The target is a PemK/MazF family toxin from a type II toxin-antitoxin system of Pseudomonadota. Its binding site combines a long, proline-rich loop with neighbouring strands and loops, offering hydrophobic surface, exposed backbone and positive charge. The binder is an antibody Fv, numbered sequentially along each chain.

Target sequence: MICDRFDVVAVPFPVGAVTPTGRRPALALTTRTLNLAQGHTVFAMITSAETAGWATDITVADLGAAGLPAPSVVRLKLFTLDNAVPLGRLGTLAKKDAKAVRRALREALGEDD

Starting binder: VH: QVQLVQSGAEVKKPGASVKVSCKASGYTFTRYVTHWVRQAPGQGLEWMGETMNFLDRTTYNEKFKGKATMTRDTSTSTAYMELSSLRSEDTAVYYCTIRYFYIFSKKYWGQGTLVTVSS VL: DIVMTQTPLSLSVTPGQPASISCRSSQSLLDEFDFIHFEWYLQKPGQSPKLLIYKASNRASGVPDRFSGSGSGTDFTLKISRVEAEDVGVYYCFQGMFAPATFGQGTKLEIK

Structure prediction before any mutation:
């Protein structure tokens, strides 16, 4: 599937296998135009807020818009997947959550330069 | 809390079919992965397959392809497993079990459904 | 298919004493993101199975802290620091990394 920026999707790990315990949500970070042109999409990890967190985790405030059933964080553990790999769309980040992620990415990647 | 209530025990003759239901209550069914597990009398646990309810994707244990058909009805929050062409070795307790696909700390089990196949 | 081999298959323990159950998988259950696709379940007499340990070492919700799990690749251990009467049942290890997901043979724990 071709993701839009800040879509929340289900992905498998390991990639290419059916993994009964390895399915997780991920946040698309790259634009649809780039994703389509490259055949690949860059994601951030989404994980349950109940596990020990990274200092840079971003809390998802609007779980309903994201399609997430439980308290969750965006973790800046970035990865790239072939567009054929995502299993389906769960939702899309609400505007204020997207803004928080953009700010965190800017700080992490040094885009101020 | 999430509760799973399965349909009652069934006694069937060889060659018949049975459809086991598993109704979830407590909230939205579409964010779960439903697994089916069987336990023959006096035996261990055997994974039969799963349905990702939110994506309507089913993966079978190859051993049960053609024997089991797993479906779901999101409007009633109910998963189903149909067993066809029943044989005596299909006698077992069949469990449904659910988990949010990424919330690993919790897993909910139905009470089990005994299916007995006898002439 | 991934073979899950439990030892021992039967265990008889005096109340208050420790117990240890081992499980070996035929392949590593550690993925490239450091997720461990290994779980322990307990099936008490007459009941449905219940999750005890997820990701090899994390206790599931509501599980007492006398239960602990360890392992990260192919060799996994469940320990009970002090066995209580309510711990009686059959313990199963489980892998969900690859379909078909598979259980170990079970370890029956009894009280002396």
């Amino acid at each position: 599937m071709i993701c839009d920026r800040f879509d929340v999707v289900a992905v498998p790990f390991p990639v290419g296998a059916v993994t009964p315990t390895g399915r997780r949500p991920a946040l698309a970070l790259t634009t649809r135009t780039l994703n389509l042109a490259q055949g690949h999409t860059v994601f951030a990890m989404i994980t349950s807020a109940e596990t020990a967190g990274w200092a840079t985790d971003i809390t998802v405030a609007d779980l309903g818009a994201a399609g997430l059933p439980a308290p969750s964080v965006v973790r800046l553990k970035l990865f790239t997947l072939d567009n054929a790999v995502p299993l389906g769309r769960l939702g899309t980040l609400a505007k204020k959550d997207a803004k928080a992620v953009r700010r965190a990415l800017r700080e992490a990647l040094g885009e101020d330069d | 809390q999430v509760q799973l209530v399965q349909s009652g025990a069934e006694v069937k003759k060889p060659g018949a079919s049975v459809k086991v239901s598993c109704k979830a209550s407590g909230y939205t069914f579409t964010r779960y992965v439903t697994h089916w597990v069987r336990q023959a009398p006096g035996q261990g646990l055997e994974w039969m397959g799963e349905t990702m309810n939110f994506l309507d994707r089913t993966t079978y244990n190859e051993k049960f392809k053609g024997k089991a058909t797993m479906t779901r009805d999101t409007s009633t929050s109910t998963a189903y497993m149909e067993l066809s062409s029943l044989r005596s070795e299909d006698t077992a307790v069949y469990y449904c079990t659910i988990r949010y696909f990424y919330i690993f700390s919790k897993k909910y089990w139905g009470q089990g459904t005994l299916v007995t196949v006898s002439s | 298919d991934i073979v899950m081999t439990q030892t021992p298959l039967s265990l008889s323990v005096t109340p208050g004493q420790p117990a240890s159950i081992s499980c070996r998988s035929s392949q590593s259950l550690l993925d490239e993101f450091d997720f461990i696709h290994f779980e322990w379940y307990l099936q008490k007499p007459g009941q449905s199975p219940k999750l005890l340990i997820y990701k090899a070492s994390n206790r599931a919700s509501g599980v007492p802290d006398r239960f602990s799990g360890s392992g990260s690749g192919t060799d996994f251990t469940l320990k009970i620091s002090r066995v209580e009467a309510e711990d009686v049942g059959v313990y199963y290890c489980f892998q969900g990394m690859f379909a078909p997901a598979t259980f170990g043979q079970g370890t029956k724990l009894e009280i002396k």

All structures and binding changes here are computed, not measured in the lab. Each variant is compared with the reference, the best design so far, which is initially the starting binder.

Carrying heavy-chain phenylalanine 54 to leucine and light-chain phenylalanine 33 to arginine, the binder is predicted to interact more weakly than the reference. In heavy-chain CDR2, the leucine keeps target Leu90 but loses Ala10. In light-chain CDR1, the phenylalanine lay against target Phe13, Lys77 and Phe79; the arginine keeps only Phe13 and brings positive charge near Lys77. Repulsion and lost packing could both contribute.

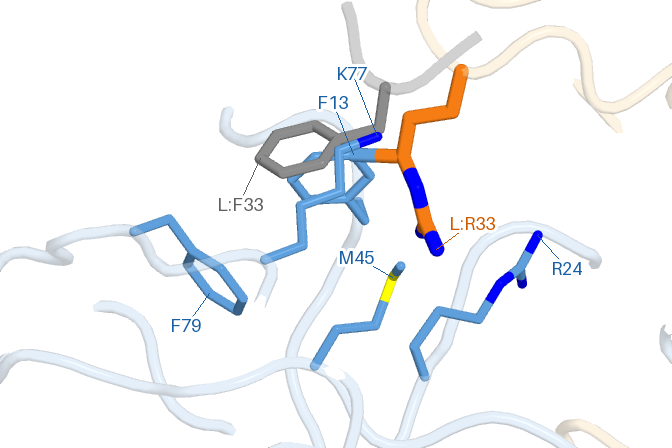
Light-chain phenylalanine 33 to arginine near target Phe13, Lys77 and Phe79, with the old side chain gray, the new one orange and target residues blue. The close-ups each come from a single predicted structure, whose polar contacts are dashed; the text goes by what most predictions agree on, which may be fewer bonds.

With heavy-chain phenylalanine 101 to leucine, light-chain phenylalanine 33 to arginine and light-chain phenylalanine 98 to proline, predicted engagement fades sharply. No reliable pose emerges, so the new contacts are unknown. The heavy-chain CDR3 ring had covered target Ala10, Arg23, Arg24, Pro25 and Leu90, a broad patch for leucine to fill, but no edit can be singled out.

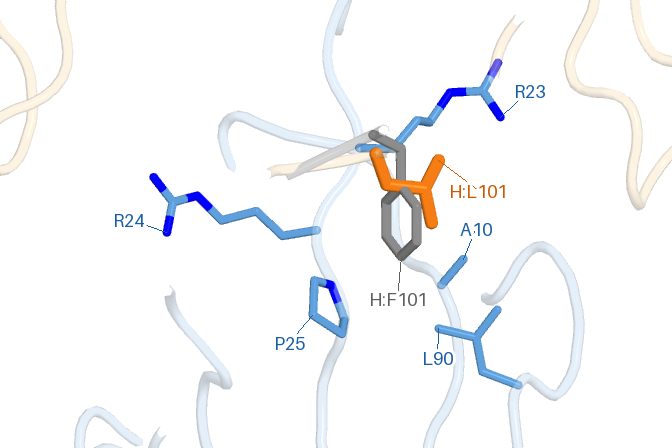
Heavy-chain phenylalanine 101 to leucine, with target Ala10, Arg23, Arg24, Pro25 and Leu90.

If the binder acquires heavy-chain tyrosine 100 to methionine and light-chain phenylalanine 35 to serine, the complex is expected to be more stable. Methionine preserves the contact with target Pro69. Serine gives up target Arg24, which light-chain Phe33 picks up. Less crowding may help, though the contacts do not clearly explain the gain. Both edits enter the reference.

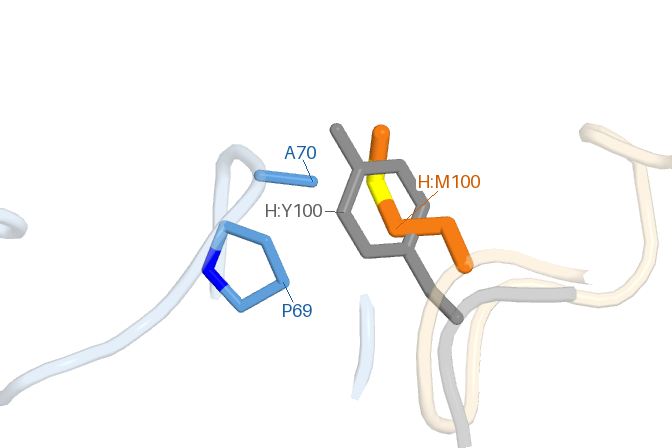
Heavy-chain tyrosine 100 to methionine, with target Pro69 and Ala70.

For heavy-chain arginine 99 to aspartate, predicted binding moves upward. This CDR3 arginine only grazed target Thr21, whereas aspartate rests against it and forms a salt bridge with target Arg23. Offering a negative partner to that positive side chain is the likely benefit. The pose shifts too, bringing heavy-chain Tyr32 onto target Pro69 and heavy-chain Val33 onto Arg23. This variant becomes the reference.

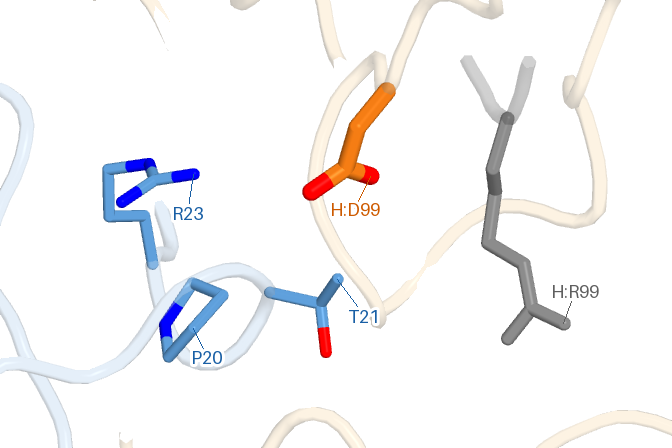
Heavy-chain arginine 99 to aspartate, with target Pro20, Thr21 and Arg23.

The binder with heavy-chain isoleucine 103 to leucine and light-chain histidine 37 to asparagine is a much weaker predicted hit. Isoleucine sat against target Arg24, Pro25 and Thr47; in the shifted pose, leucine merely brushes Ser48 and Ala70. Asparagine loses the histidine's contact with target Gly22. Leucine is as large as isoleucine but branches differently, so shape may matter, although either edit could be responsible.

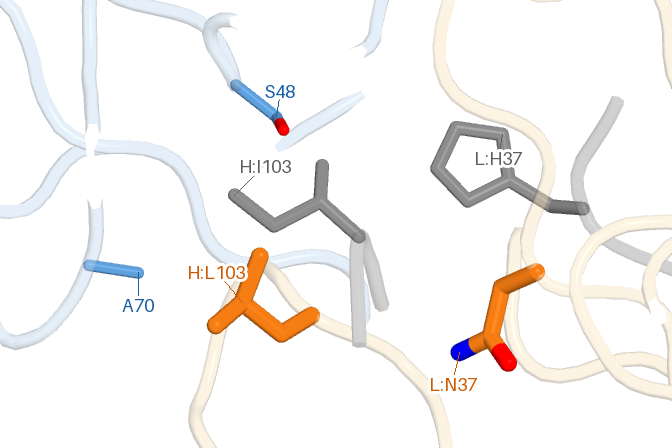
Heavy-chain isoleucine 103 to leucine and light-chain histidine 37 to asparagine, with the old binder laid onto the new pose near target Ser48 and Ala70.

All told, the light-chain phenylalanine 98 to glutamate variant is modelled to bind far more weakly. The CDR3 ring touched target Pro14 and Ala17. Glutamate keeps Ala17 and gains a backbone hydrogen bond to Thr21, but loses Pro14, while heavy-chain contacts with target Pro20 also disappear. A charged side chain seems a poor substitute on this nonpolar stretch.

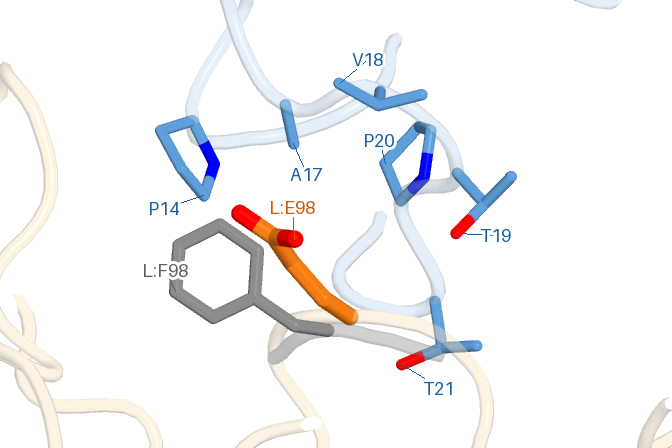
Light-chain phenylalanine 98 to glutamate beside the target loop from Pro14 to Thr21.

Carrying heavy-chain arginine 57 to phenylalanine, the binder forms a much weaker predicted interaction. The CDR2 arginine scarcely reached target Leu87, and phenylalanine finds no lasting partner. Heavy-chain Phe54 loses target Leu87 and heavy-chain Asp99 loses target Thr21. The edited residue's own contacts do not explain so large a drop.

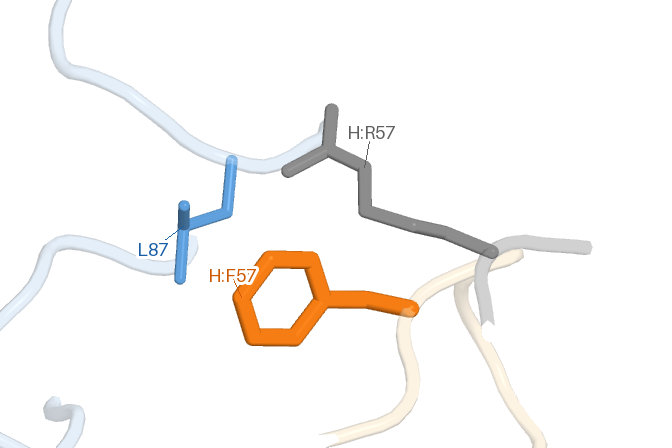
Heavy-chain arginine 57 to phenylalanine, with target Leu87.

With heavy-chain phenylalanine 54 to valine, heavy-chain tyrosine 102 to phenylalanine and light-chain glutamate 32 to threonine, computed engagement falls steeply. The original residues met the target around Leu87, from Gly22 to Arg24, and at Pro14 and Val15, respectively. These separate patches change together and the variant has no dependable pose, so the cause stays unresolved.

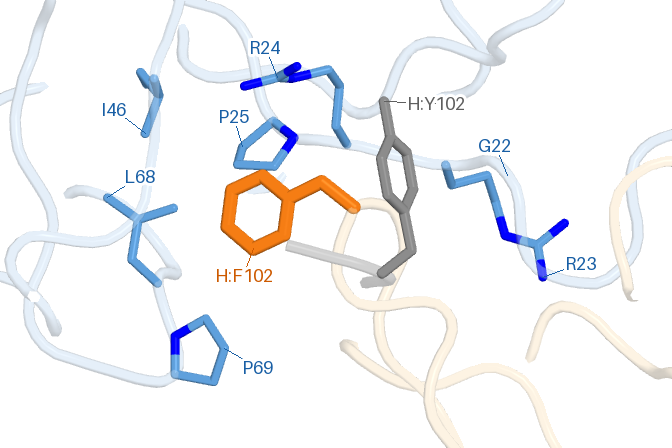
Heavy-chain tyrosine 102 to phenylalanine, with the variant laid onto the earlier pose near target Gly22, Arg23 and Arg24.

Given heavy-chain glutamate 50 to aspartate, light-chain phenylalanine 33 to leucine and light-chain phenylalanine 94 to tyrosine, the complex is predicted to be more stable. The shorter aspartate surrenders a salt bridge with target Arg23, and tyrosine keeps the contact with target Thr21. Leucine retains target Phe13 and Phe79, leaves Met45, reaches Arg24 and makes a backbone hydrogen bond to Lys77. Nearby, light-chain Asp34 gains a salt bridge with target Lys77, and light-chain Ser35 a hydrogen bond to target Arg24. A better-seated light-chain CDR1 may explain the gain, though no edit is isolated. All three join the reference.

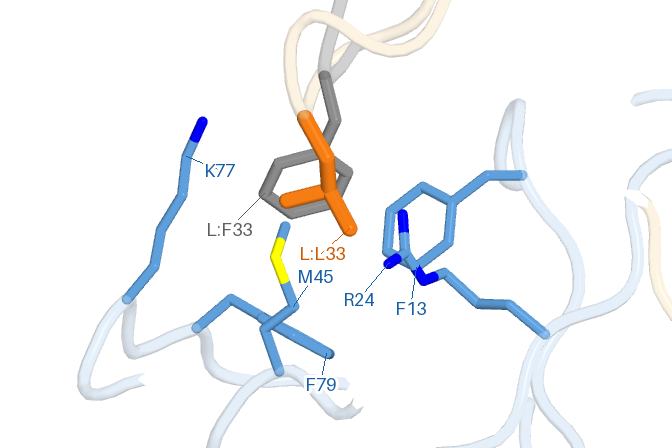
Light-chain phenylalanine 33 to leucine, with target Phe13, Arg24, Met45, Lys77 and Phe79.

For heavy-chain phenylalanine 104 to tyrosine, predicted binding goes sharply downward. The CDR3 ring lay against target Ser48, Pro69 and Ala70; tyrosine abandons these and hydrogen-bonds to Arg24. Its hydroxyl may not fit the original spot. Heavy-chain His35 also loses its hold on target Pro20.

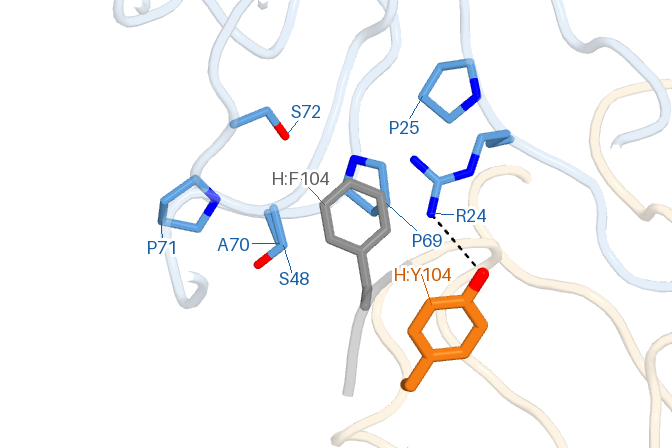
Heavy-chain phenylalanine 104 to tyrosine, with target Arg24, Ser48, Pro69 and Ala70.

The binder with light-chain phenylalanine 98 to glycine is a far weaker hit in the model. Without a side chain, the position loses target Pro14 and Ala17 and only skims Thr19 and Pro20. Since glutamate also fared badly, the common cause is probably the missing ring, rather than charge alone.

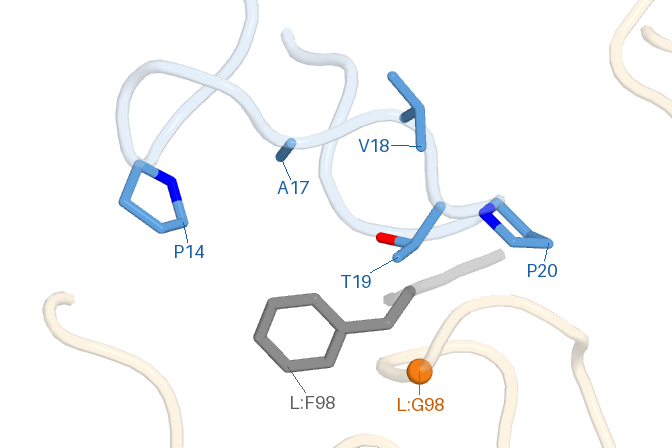
Light-chain phenylalanine 98 to glycine, with target Pro14, Ala17, Thr19 and Pro20.

Altogether, the variant with light-chain glutamate 32 to methionine, leucine 33 to aspartate and methionine 97 to tryptophan is predicted to bind much more weakly. The new methionine reaches target Met45 and Lys77 but loses the hydrogen bond to Val15's backbone. Aspartate trades target Phe13 and Phe79 for a salt bridge with Arg24, and tryptophan spreads from target Pro14 to Phe13 and Gly22. The pose shifts, and these attractive-looking contacts apparently fail to repay what is displaced.

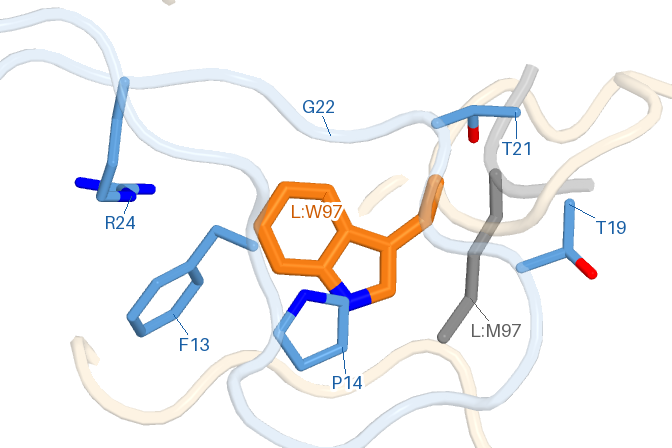
Light-chain methionine 97 to tryptophan, with target Phe13, Pro14, Thr21 and Gly22.

Carrying heavy-chain tyrosine 32 to asparagine, the binder is expected to interact far more weakly than the reference. The CDR1 tyrosine leaned on target Pro69, while the small, polar asparagine holds no steady contact. Aromatic rings stack well against proline, and losing this support may be why the pose moves.

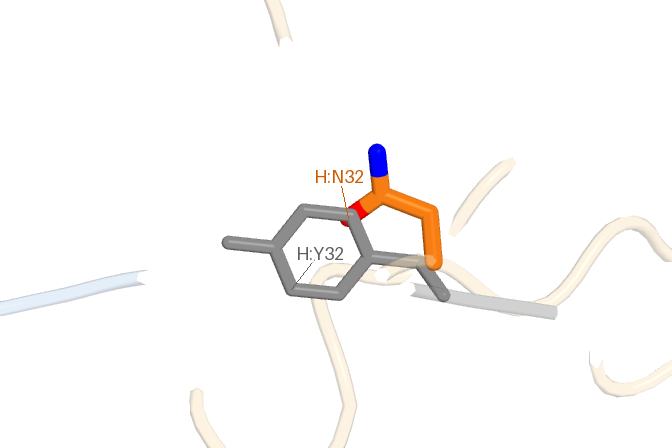
Heavy-chain tyrosine 32 to asparagine, with the old binder laid onto the new pose and no target residue close enough to draw.

With heavy-chain isoleucine 103 to threonine, modelled engagement fades markedly. Threonine keeps isoleucine's branching near the backbone but is smaller and polar; it loses target Arg24, Pro25 and Thr47 as the pose shifts. Read alongside the leucine variant, this suggests the spot needs both hydrophobic bulk and the right shape.

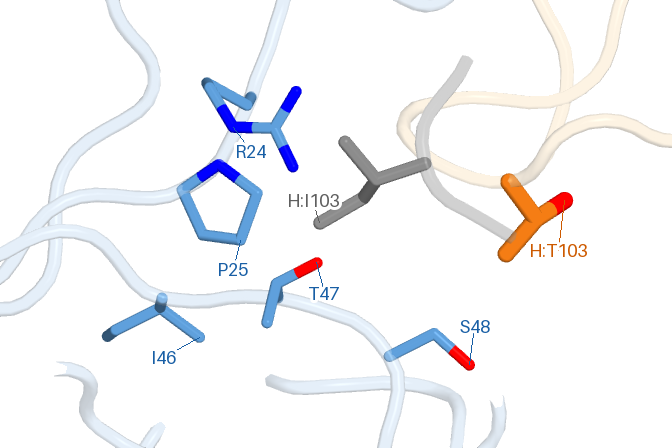
Heavy-chain isoleucine 103 to threonine, with target Arg24, Pro25 and Thr47.

Should the binder acquire heavy-chain aspartate 99 to valine, light-chain glycine 96 to glutamate and light-chain alanine 99 to glycine, the predicted complex becomes much less stable. Valine loses the salt bridge with target Arg23. In light-chain CDR3, glutamate loses the backbone-to-backbone hydrogen bond with target Thr21, and the new glycine bonds to target Thr19 instead of Val18. The pose shifts. The lost charge pair fits the earlier gain from aspartate, but the disturbed backbone pairing may matter too.

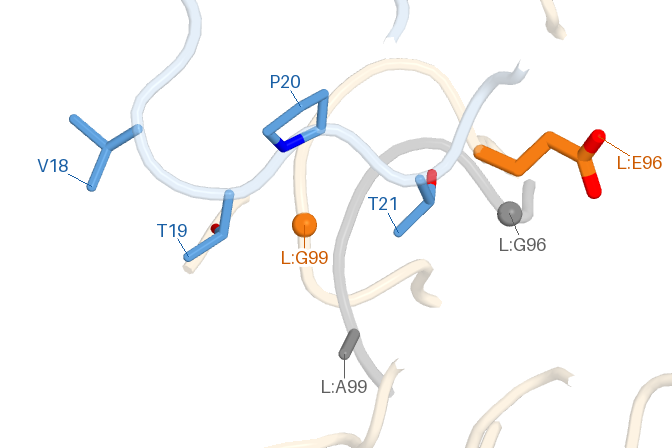
Light-chain glycine 96 to glutamate and alanine 99 to glycine, with target Val18, Thr19, Pro20 and Thr21.

For heavy-chain arginine 57 to leucine with light-chain aspartate 31 to asparagine, predicted binding heads steeply downward. Leucine gains firmer contact with target Leu87 and a backbone hydrogen bond to Arg23, while asparagine moves from target Phe13 to Pro14. The pose shifts, and heavy-chain His35 loses its hydrogen bond to target Pro20. Both variants replacing this arginine fare poorly, hinting at an indirect role that its contacts do not reveal.

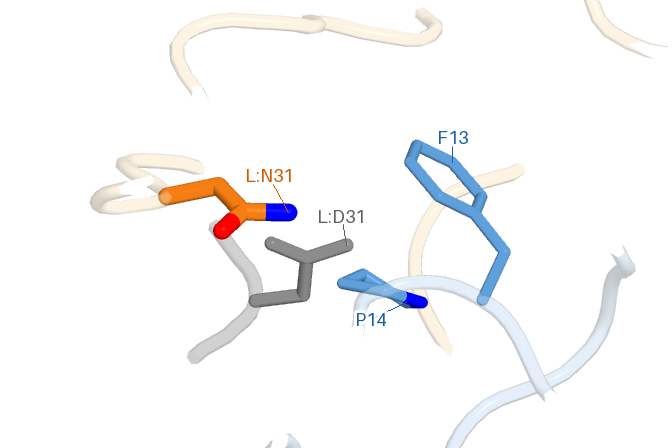
Light-chain aspartate 31 to asparagine, with target Phe13 and Pro14.

The best design overall is the current reference, with a confidently modelled interface and far better predicted binding than the start. It carries heavy-chain Asp50, Asp99 and Met100, and light-chain Leu33, Ser35 and Tyr94.

Final binder: VH: QVQLVQSGAEVKKPGASVKVSCKASGYTFTRYVTHWVRQAPGQGLEWMGDTMNFLDRTTYNEKFKGKATMTRDTSTSTAYMELSSLRSEDTAVYYCTIDMFYIFSKKYWGQGTLVTVSS VL: DIVMTQTPLSLSVTPGQPASISCRSSQSLLDELDSIHFEWYLQKPGQSPKLLIYKASNRASGVPDRFSGSGSGTDFTLKISRVEAEDVGVYYCYQGMFAPATFGQGTKLEIK

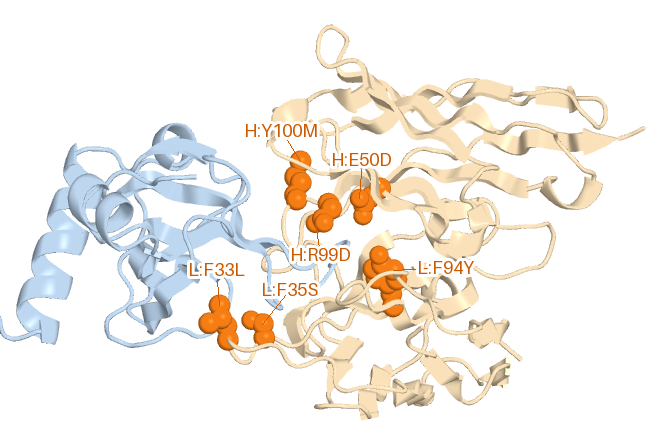
The whole final complex, with the target pale blue, the binder pale orange and side chains that differ from the start shown as orange spheres.

The predictions favor a binder that meets this target's positive charges with acidic residues: heavy-chain Asp99 at target Arg23 above all, with light-chain Asp34 at target Lys77. Around these, they favor closely fitting hydrophobic side chains. Heavy-chain Ile103 sits against target Arg24, Pro25 and Thr47, heavy-chain Tyr32 and Phe104 meet target Pro69, and light-chain Phe98 covers target Pro14 and Ala17. Less directly tested are heavy-chain Phe101 and Tyr102 at target Arg23 and Arg24, light-chain Leu33 at target Phe13 and Phe79, and the backbone pairing of light-chain Gly96 and Ala99 with target Thr21 and Val18.

The predictions argue against shrinking these hydrophobic anchors or making them polar, against replacing heavy-chain Arg57 with a hydrophobic residue, and, more tentatively, against positive charge near target Lys77. A new hydrogen bond or salt bridge is unlikely to help if it comes at the cost of the existing fit.